Scientist: The target is a protease complex subunit PrcB family protein from Burkholderiales.

Target sequence: MTNLRLALGVCASLLLAACQAQQPQSASAPLELETLHRSAQCGTAAASLLGVPDQASLDSVLNAGMLGATRTVTVDFAQRSVFRLSMGQQPTAGASLAITSLSVDSTHRRMTVNAVWKLPEPGSMQATVVTRPCVVFSVLRGDYRSARVIDSQQQQRLLVDLSAMAR

Starting minibinder: GRMEAYTQEGTKIMTLPESALRLIAPRRYEFVSIDQDKNLSAEERDRWHFLFEEKDGKLYLLDIEED

The predicted pose of the binder on its target:
């Protein structure tokens, strides 16, 4: 049973360490991410991280496609904040945008969004359709003053001021 | 058979064999495009769901969803 104990211990230790041992540090703490939607047609023309302030706005974003009446995601906006991350307009399909984790620096009230921000492989054949990739996600409601988006190569893609965001 | 796929503005995107299309609702089809990077496992490969509306034997793009 040594391998099973090691495997279970590693999973439990990593979860507990991530939640308990790493939380006393005031520099950054993980936030629970809920990804609500990913589409190549839901983004803004320029790269941005924007608040989605209410259910009607969320419905509009989620149902912009012609299949639109079928996607319903209800969010309790008293408990959770919703955002749309957009990588900007792309000349072809094949770009990919995903969020891997969120964290907050409570001292500065700054959210860090860790993202996969991928362009198509150079020289690949892609459909010649203009796209605007986006990820719509929720997080525990909080007084976030700013946010930054960091890609998998540790490059900062966005730094945004959230202090003027409507509720 | 094959079907031609277009943007809503009428720009041709691709030609697809009918066998690559999945009917998901009346006049609504899905094509799943998978990243061809052979250095990735199946779980690591990006998957894009092209969603089409069929009109007069042609497909028109509604959305591209990512897994």
């Amino acid at each position: 049973m040594t391998n099973l104990r090691l495997a279970l211990g590693v999973c439990a230790s990593l979860l507990l360490a991530a939640c308990q041992a790493q939380q006393p540090q005031s520099a950054s703490a993980p936030l629970e991410l809920e990804t609500l939607h990913r589409s190549a047609q839901c983004g803004t023309a320029a790269a941005s991280l924007l608040g989605v302030p209410d259910q009607a706005s969320l419905d509009s974003v989620l149902n912009a496609g012609m299949l639109g009446a079928t996607r319903t995601v209800t969010v309790d906006f008293a408990q959770r904040s919703v955002f749309r991350l957009s990588m900007g307009q792309q000349p072809t399909a094949g770009a990919s945008l995903a969020i891997t984790s969120l964290s907050v620096d409570s001292t500065h009230r700054r959210m860090t969004v860790n993202a996969v921000w991928k362009l198509p492989e150079p020289g690949s054949m892609q459909a010649t359709v203009v796209t605007r990739p986006c990820v719509v996600f929720s997080v525990l409601r909080g007084d976030y003053r700013s946010a930054r988006v960091i890609d998998s190569q540790q490059q900062q893609r966005l730094l945004v001021d959230l202090s003027a965001m409507a509720r | 058979g094959r079907m031609e796929a277009y943007t809503q503005e009428g720009t041709k995107i691709m030609t697809l064999p009918e066998s690559a299309l999945r009917l998901i609702a009346p006049r609504r089809y899905e094509f799943v495009s998978i990243d061809q990077d052979k250095n990735l496992s199946a779980e690591e490969r990006d998957r894009w769901h092209f969603l089409f509306e069929e009109k007069d034997g042609k497909l028109y793009l509604l959305d591209i969803e990512e897994d």

Colleague: The structures are modeled, so every effect on binding is a prediction and none is a measurement.

Scientist: What happens with D63->H + I64->Y? The binder's D63 hydrogen-bonds to target S39, while I64 makes backbone hydrogen bonds with target S39 and A40 and rests against A40 and Q41.

Colleague: The design ranks far lower and has no reliable binding pose. Two rings may crowd this closely paired strand, though either mutation could be responsible.

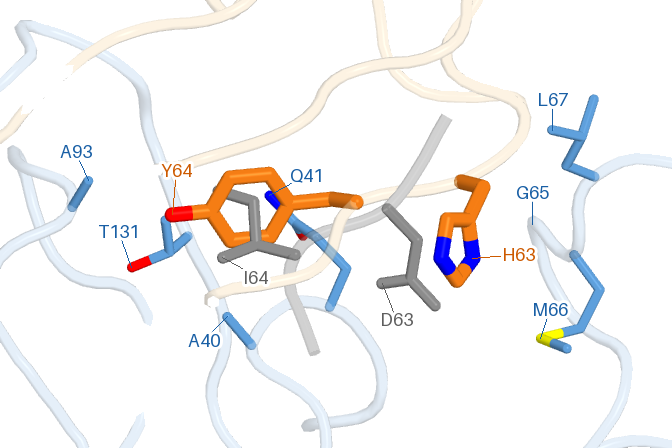
D63->H + I64->Y near target A40, Q41 and M66, with old side chains in gray, new ones in orange and target residues in blue. Dashes in these pictures mark polar contacts in a single prediction; only those that persist from model to model count as bonds in the text.

Scientist: And L51->Y + D63->L? L51 has no regular contact with the target, and D63 has that bond to target S39.

Colleague: The predicted effect is strongly negative, with the pose again uncertain. Leucine's side chain cannot hydrogen-bond, but tyrosine might also disturb the binder's own fold.

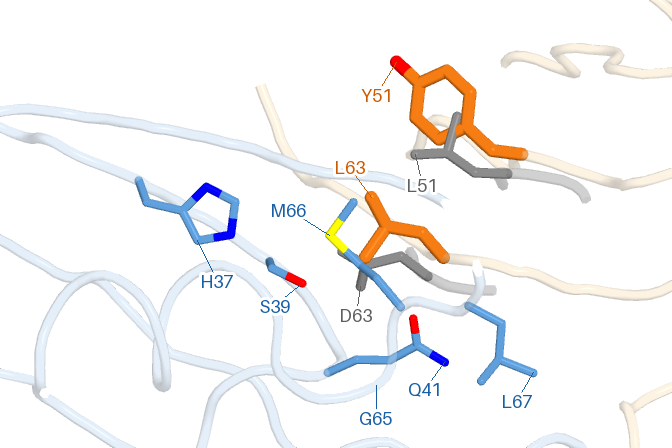
L51->Y + D63->L, shown with target H37, S39, Q41 and M66.

Scientist: What about D63->Q + E66->Q? Binder E66 pairs its backbone with target R38, lies against it and forms a salt bridge with it.

Colleague: That ranks lower, and no dependable pose emerges. The amides stay polar but remove negative charge near the target's arginines. That could matter at either position.

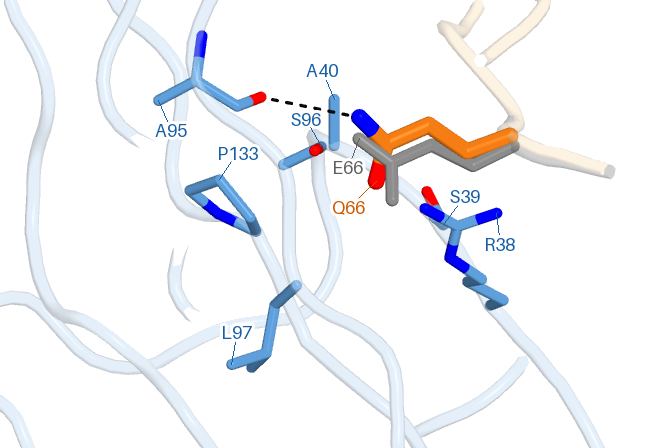
E66->Q beside target R38, S39 and A40.

Scientist: Suppose we take D63->M + E65->R. Alongside D63's bond to target S39, E65 touches target H37 and makes a salt bridge with R71.

Colleague: It ranks much lower, without a trustworthy pose. Arginine may repel target R71, and methionine is a poor hydrogen-bond partner. Position 63 looks sensitive, but it has only changed in company.

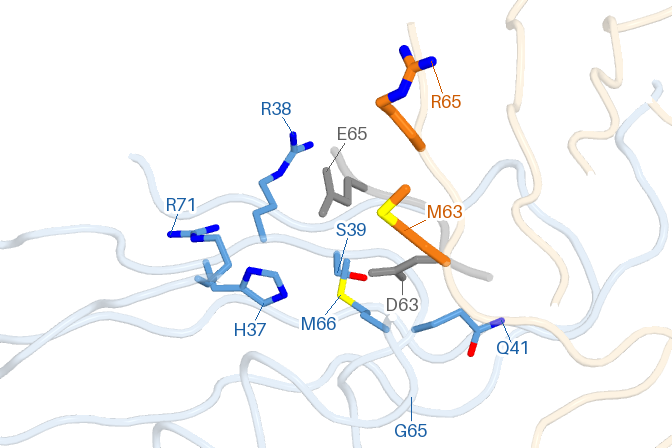
D63->M + E65->R near target H37, S39 and R71.

Scientist: How does L61->H + I64->T fare? L61 grazes target Q41 and V129, and I64 sits against A40 and Q41.

Colleague: The predicted effect is large and negative, and the binder's placement is unclear. Both mutations make a hydrophobic strand residue more polar, which may weaken packing.

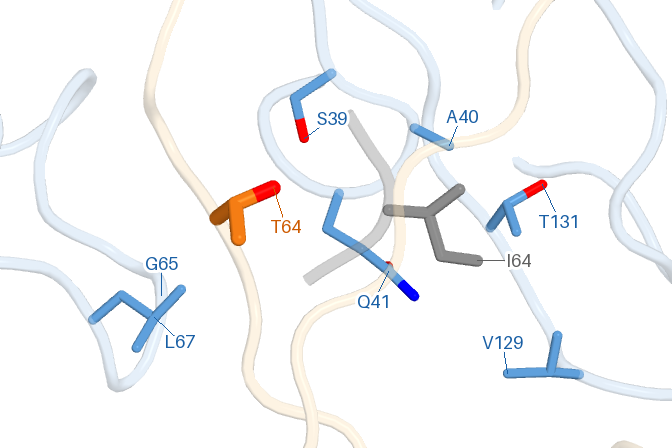
I64->T overlaid on the template's pose, near target S39, A40 and Q41.

Scientist: And Q8->W + E65->Q? Q8 is a loop residue with no persistent target contact, while E65 pairs with target R71.

Colleague: This design ranks lower, with no convincing pose. Glutamine keeps glutamate's shape without its charge, so the salt bridge may matter, but the tryptophan could contribute too.

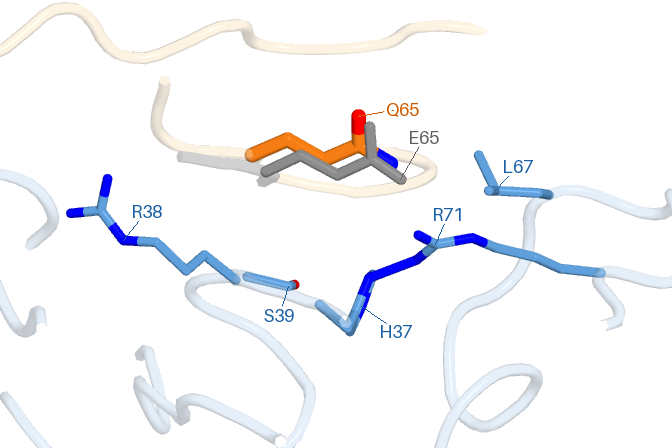
E65->Q with target H37, R38 and R71.

Scientist: What does I64->N do alone, at the residue bonded to target S39 and A40?

Colleague: It ranks far below the template, which is still the starting design, and the pose is unreliable. This isolates position 64. Asparagine has the same backbone groups, so I infer that isoleucine's hydrophobic, strand-favoring shape holds them in place. That would also fit the threonine and tyrosine designs, one more polar and the other bulkier.

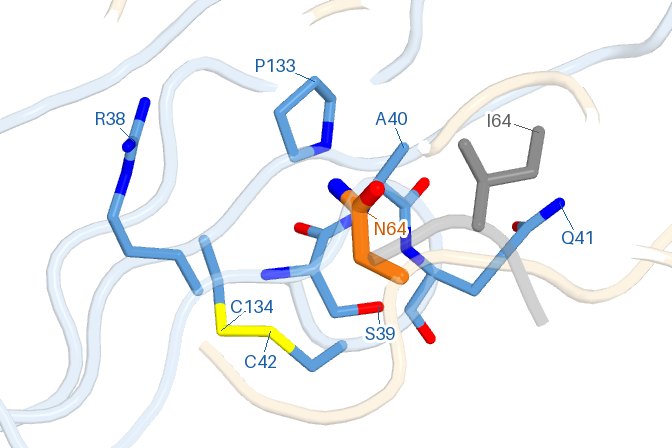
I64->N superimposed on the template's pose, beside target S39, A40 and Q41.

Scientist: What about F50->W? F50 lies on the preceding binder strand and contacts target A127.

Colleague: The predicted effect is strongly positive, and this becomes the template. W50 keeps A127 and also reaches target A93 and V129, so the larger ring probably covers this hydrophobic patch more fully. Elsewhere, binder D35 gains a salt bridge with target K118, D37 settles against target E121, and D46 hydrogen-bonds to target S96.

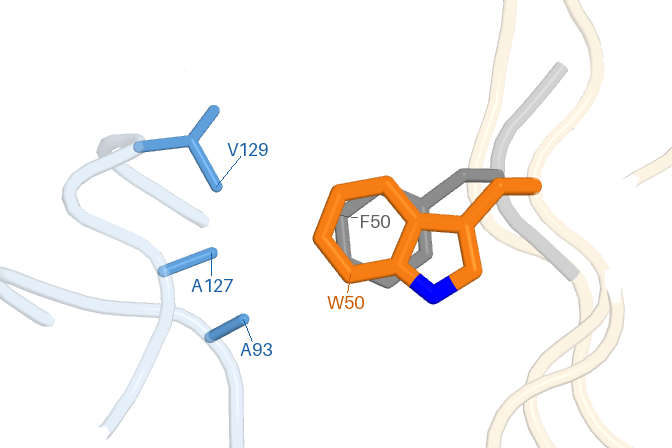
F50->W among target A93, A127 and V129.

Scientist: With W50 in place, what does E65->G do? The glutamate still contacts target H37 and R71.

Colleague: The design ranks much lower. Glycine only brushes target R38, the H37 and R71 contacts vanish, and binder D37 leaves target E121. A need for the salt bridge would fit the arginine and glutamine designs too, although glycine may also loosen the strand.

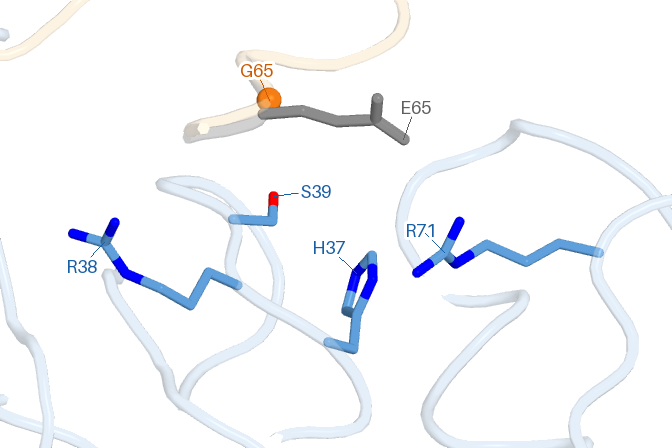
E65->G near target H37, R38 and R71.

Scientist: And R28->Y + L62->F? Binder R28 hydrogen-bonds to the backbone of target L67, and L62 leans on that same residue.

Colleague: A large negative effect is predicted, with no well-defined pose. Aromatic rings may fit poorly against this target loop, but their effects can't be separated.

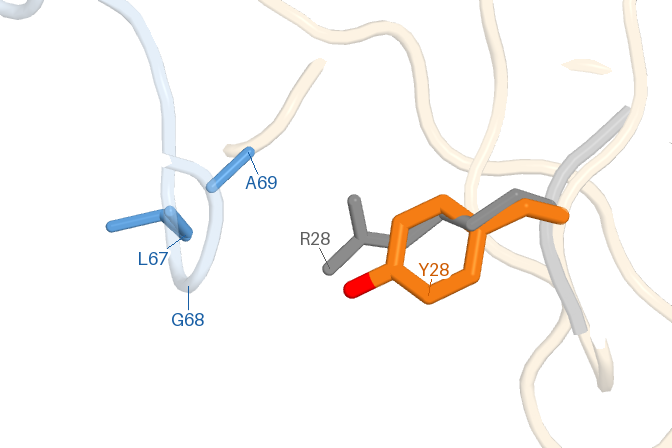
R28->Y placed on the template's pose, near target L67, G68 and A69.

Scientist: What about D67->S, at the binder's C-terminus? D67 hydrogen-bonds to target R38 through its backbone.

Colleague: It ranks lower, and S67 makes no lasting target contact. Serine could offer the same backbone bond, so the explanation may lie in losing negative charge near R38.

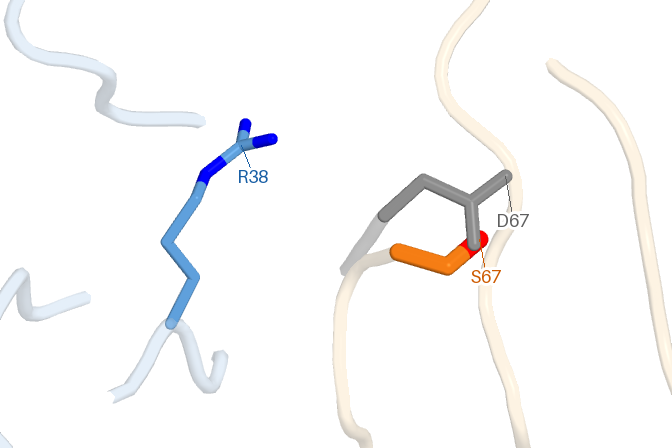
D67->S beside target R38.

Scientist: How about D37->N + E66->I? Binder D37 touches target E121, which shares its charge. E66 has its backbone pairing, packing and salt bridge with target R38.

Colleague: This ranks higher, and both mutations enter the template. N37 still touches E121, presumably without the repulsion. I66 gives up the salt bridge but keeps the backbone pairing and fits against target R38, S39 and A40, while binder D67 loses its bond to R38. Either mutation could supply the gain. The salt bridge at 66 appears dispensable here, perhaps because isoleucine offers packing that glutamine would not.

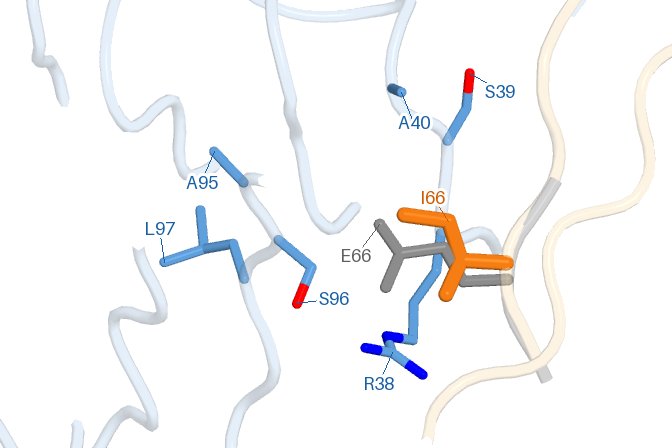
E66->I against target R38, S39 and A40.

Scientist: And A42->E + W48->F? Binder A42 has no consistent target contact. In the current template, W48 lies against target A40, A93, G94 and A95.

Colleague: The predicted effect is positive, so both are carried forward. E42 makes no steady contact either, and F48 rests on target G94 and S96. Binder I66 now reaches S96 as well, and D67 regains its bond to target R38, though binder N39 loses one to target E121. The smaller ring may let its neighbors settle better, but E42 could also be helping.

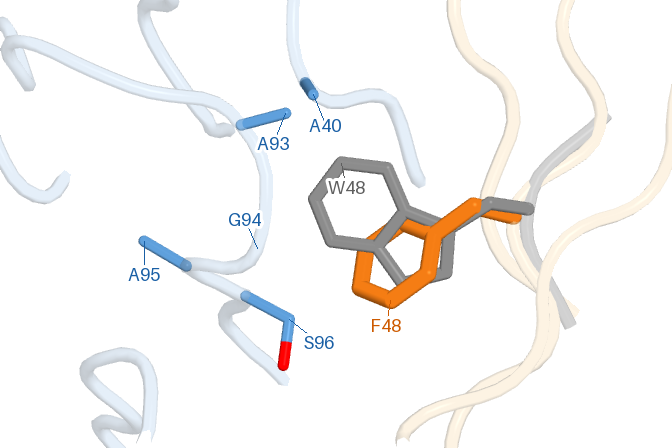
W48->F near target A40, A93, G94 and S96.

Scientist: What does K12->Y do? K12 is in a binder loop with no sustained target contact.

Colleague: The ranking is essentially unchanged, so the template keeps lysine. Y12 also stays clear of the target, which probably explains the tolerance. Binder D67's bond to target R38 disappears without evident cost.

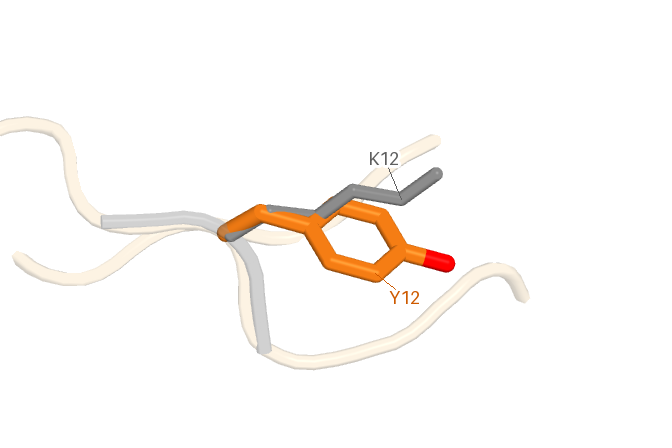
K12->Y, with no target residue near enough to draw.

Scientist: What about W50->I + I64->Q? W50 covers target A93, A127 and V129, and I64 pairs with target S39 and A40.

Colleague: That design ranks far lower and lacks a credible pose. Isoleucine likely covers less of the patch than tryptophan, and glutamine puts another polar side chain at 64. Both fit the earlier results, though their shares are unknown.

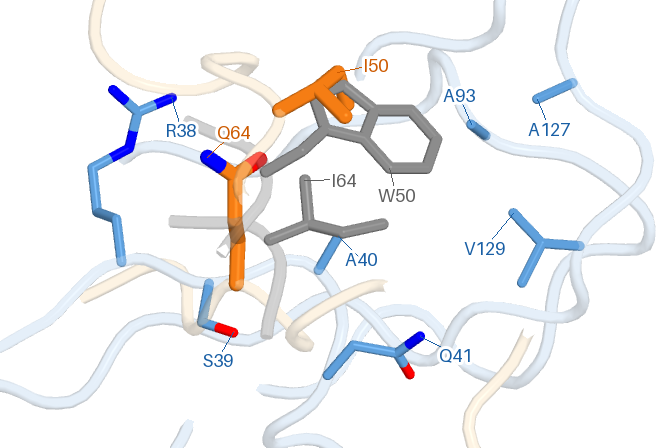
W50->I + I64->Q overlaid on the template's pose, with target A40, Q41, A93, A127 and V129.

Scientist: And A25->G, at a binder strand position that doesn't regularly touch the target?

Colleague: The predicted effect is neutral, and alanine stays. G25 makes no steady contact either. Binder D67's bond to target R38 drops out again, so its loss alone seems unlikely to explain the serine result at 67.

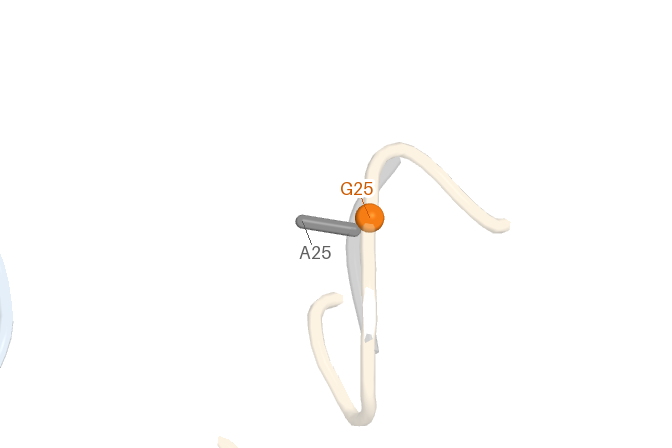
A25->G, with no target residue within drawing range.

Scientist: How does F48->T + L62->V compare? F48 contacts target G94 and S96, and L62 now rests on target M66.

Colleague: It ranks below the template. V62 still touches M66, but T48 loses steady contact with the target. Binder I66 also lets go of target S39, and D67 of target R38. The missing ring at 48 is the likelier cause, though valine may contribute.

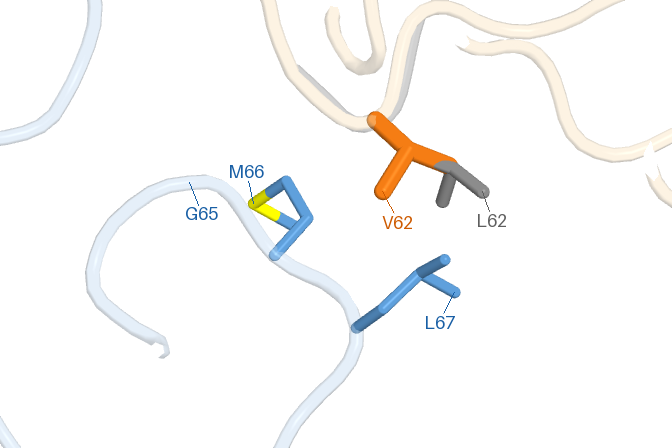
L62->V near target G65, M66 and L67.

Scientist: What about M14->E + D46->W? Binder M14 skims target A127. D46 forms salt bridges with target R38 and K118 and a hydrogen bond with S96.

Colleague: The predicted effect is strongly negative. E14 has no stable target contact, while W46 spreads across target R38, S96, L97, A98, V116 and K118. Binder I13 gains contact with target V129, and D67 loses its bond to R38. The broader packing probably can't replace aspartate's charge pairing, although a new charge at 14 might also hurt.

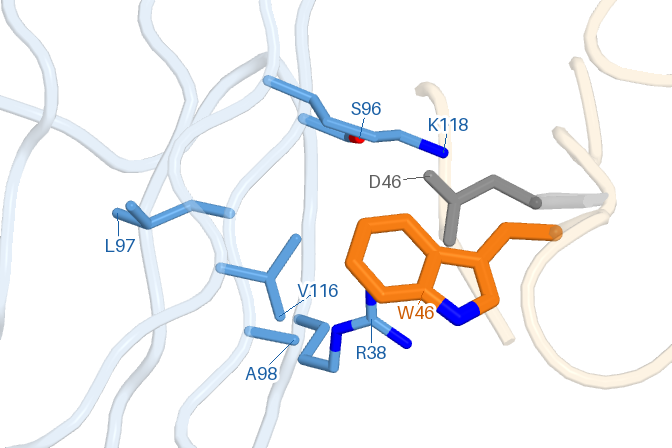
D46->W among target R38, S96, V116 and K118.

Scientist: Which design is best overall?

Colleague: The one carrying D37->N + A42->E + W48->F + F50->W + E66->I. It ranks far higher than the start, and its interface is predicted with confidence.

Final sequence: GRMEAYTQEGTKIMTLPESALRLIAPRRYEFVSIDQNKNLSEEERDRFHWLFEEKDGKLYLLDIEID

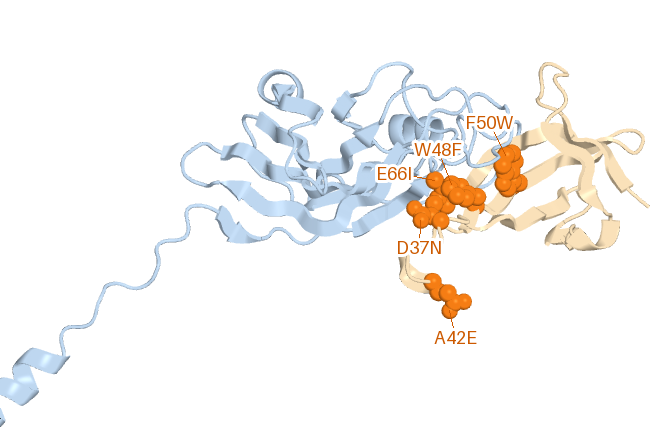
The whole final complex, with the target in pale blue, the binder in pale orange and side chains that differ from the start as orange spheres.

Scientist: So what does this target want from a binder?

Colleague: The predictions favor a strand that pairs its backbone with target R38 to A40. On that binder strand, they favor isoleucine at 64 and glutamate at 65, facing target H37 and R71. Beside it, they favor tryptophan at 50, covering target A93, A127 and V129. Aspartate at 67 is also preferred to serine. Single mutations support each of these side-chain choices.

The remaining preferences come from combined mutations and are less certain. They include aspartate at 63 near target S39 and R71, aspartate at 46 between target R38 and K118, and neutral asparagine at 37 beside target E121. Hydrophobic packing also seems welcome, from phenylalanine at 48 on target G94 and S96, leucine at 62 on target M66, and isoleucine at 66 along the target strand.

The predictions argue against polar or bulky replacements at 64, removing or reversing the charge at 65, shrinking the ring at 50 or losing it at 48, and trading aspartate's salt bridges at 46 for bulk.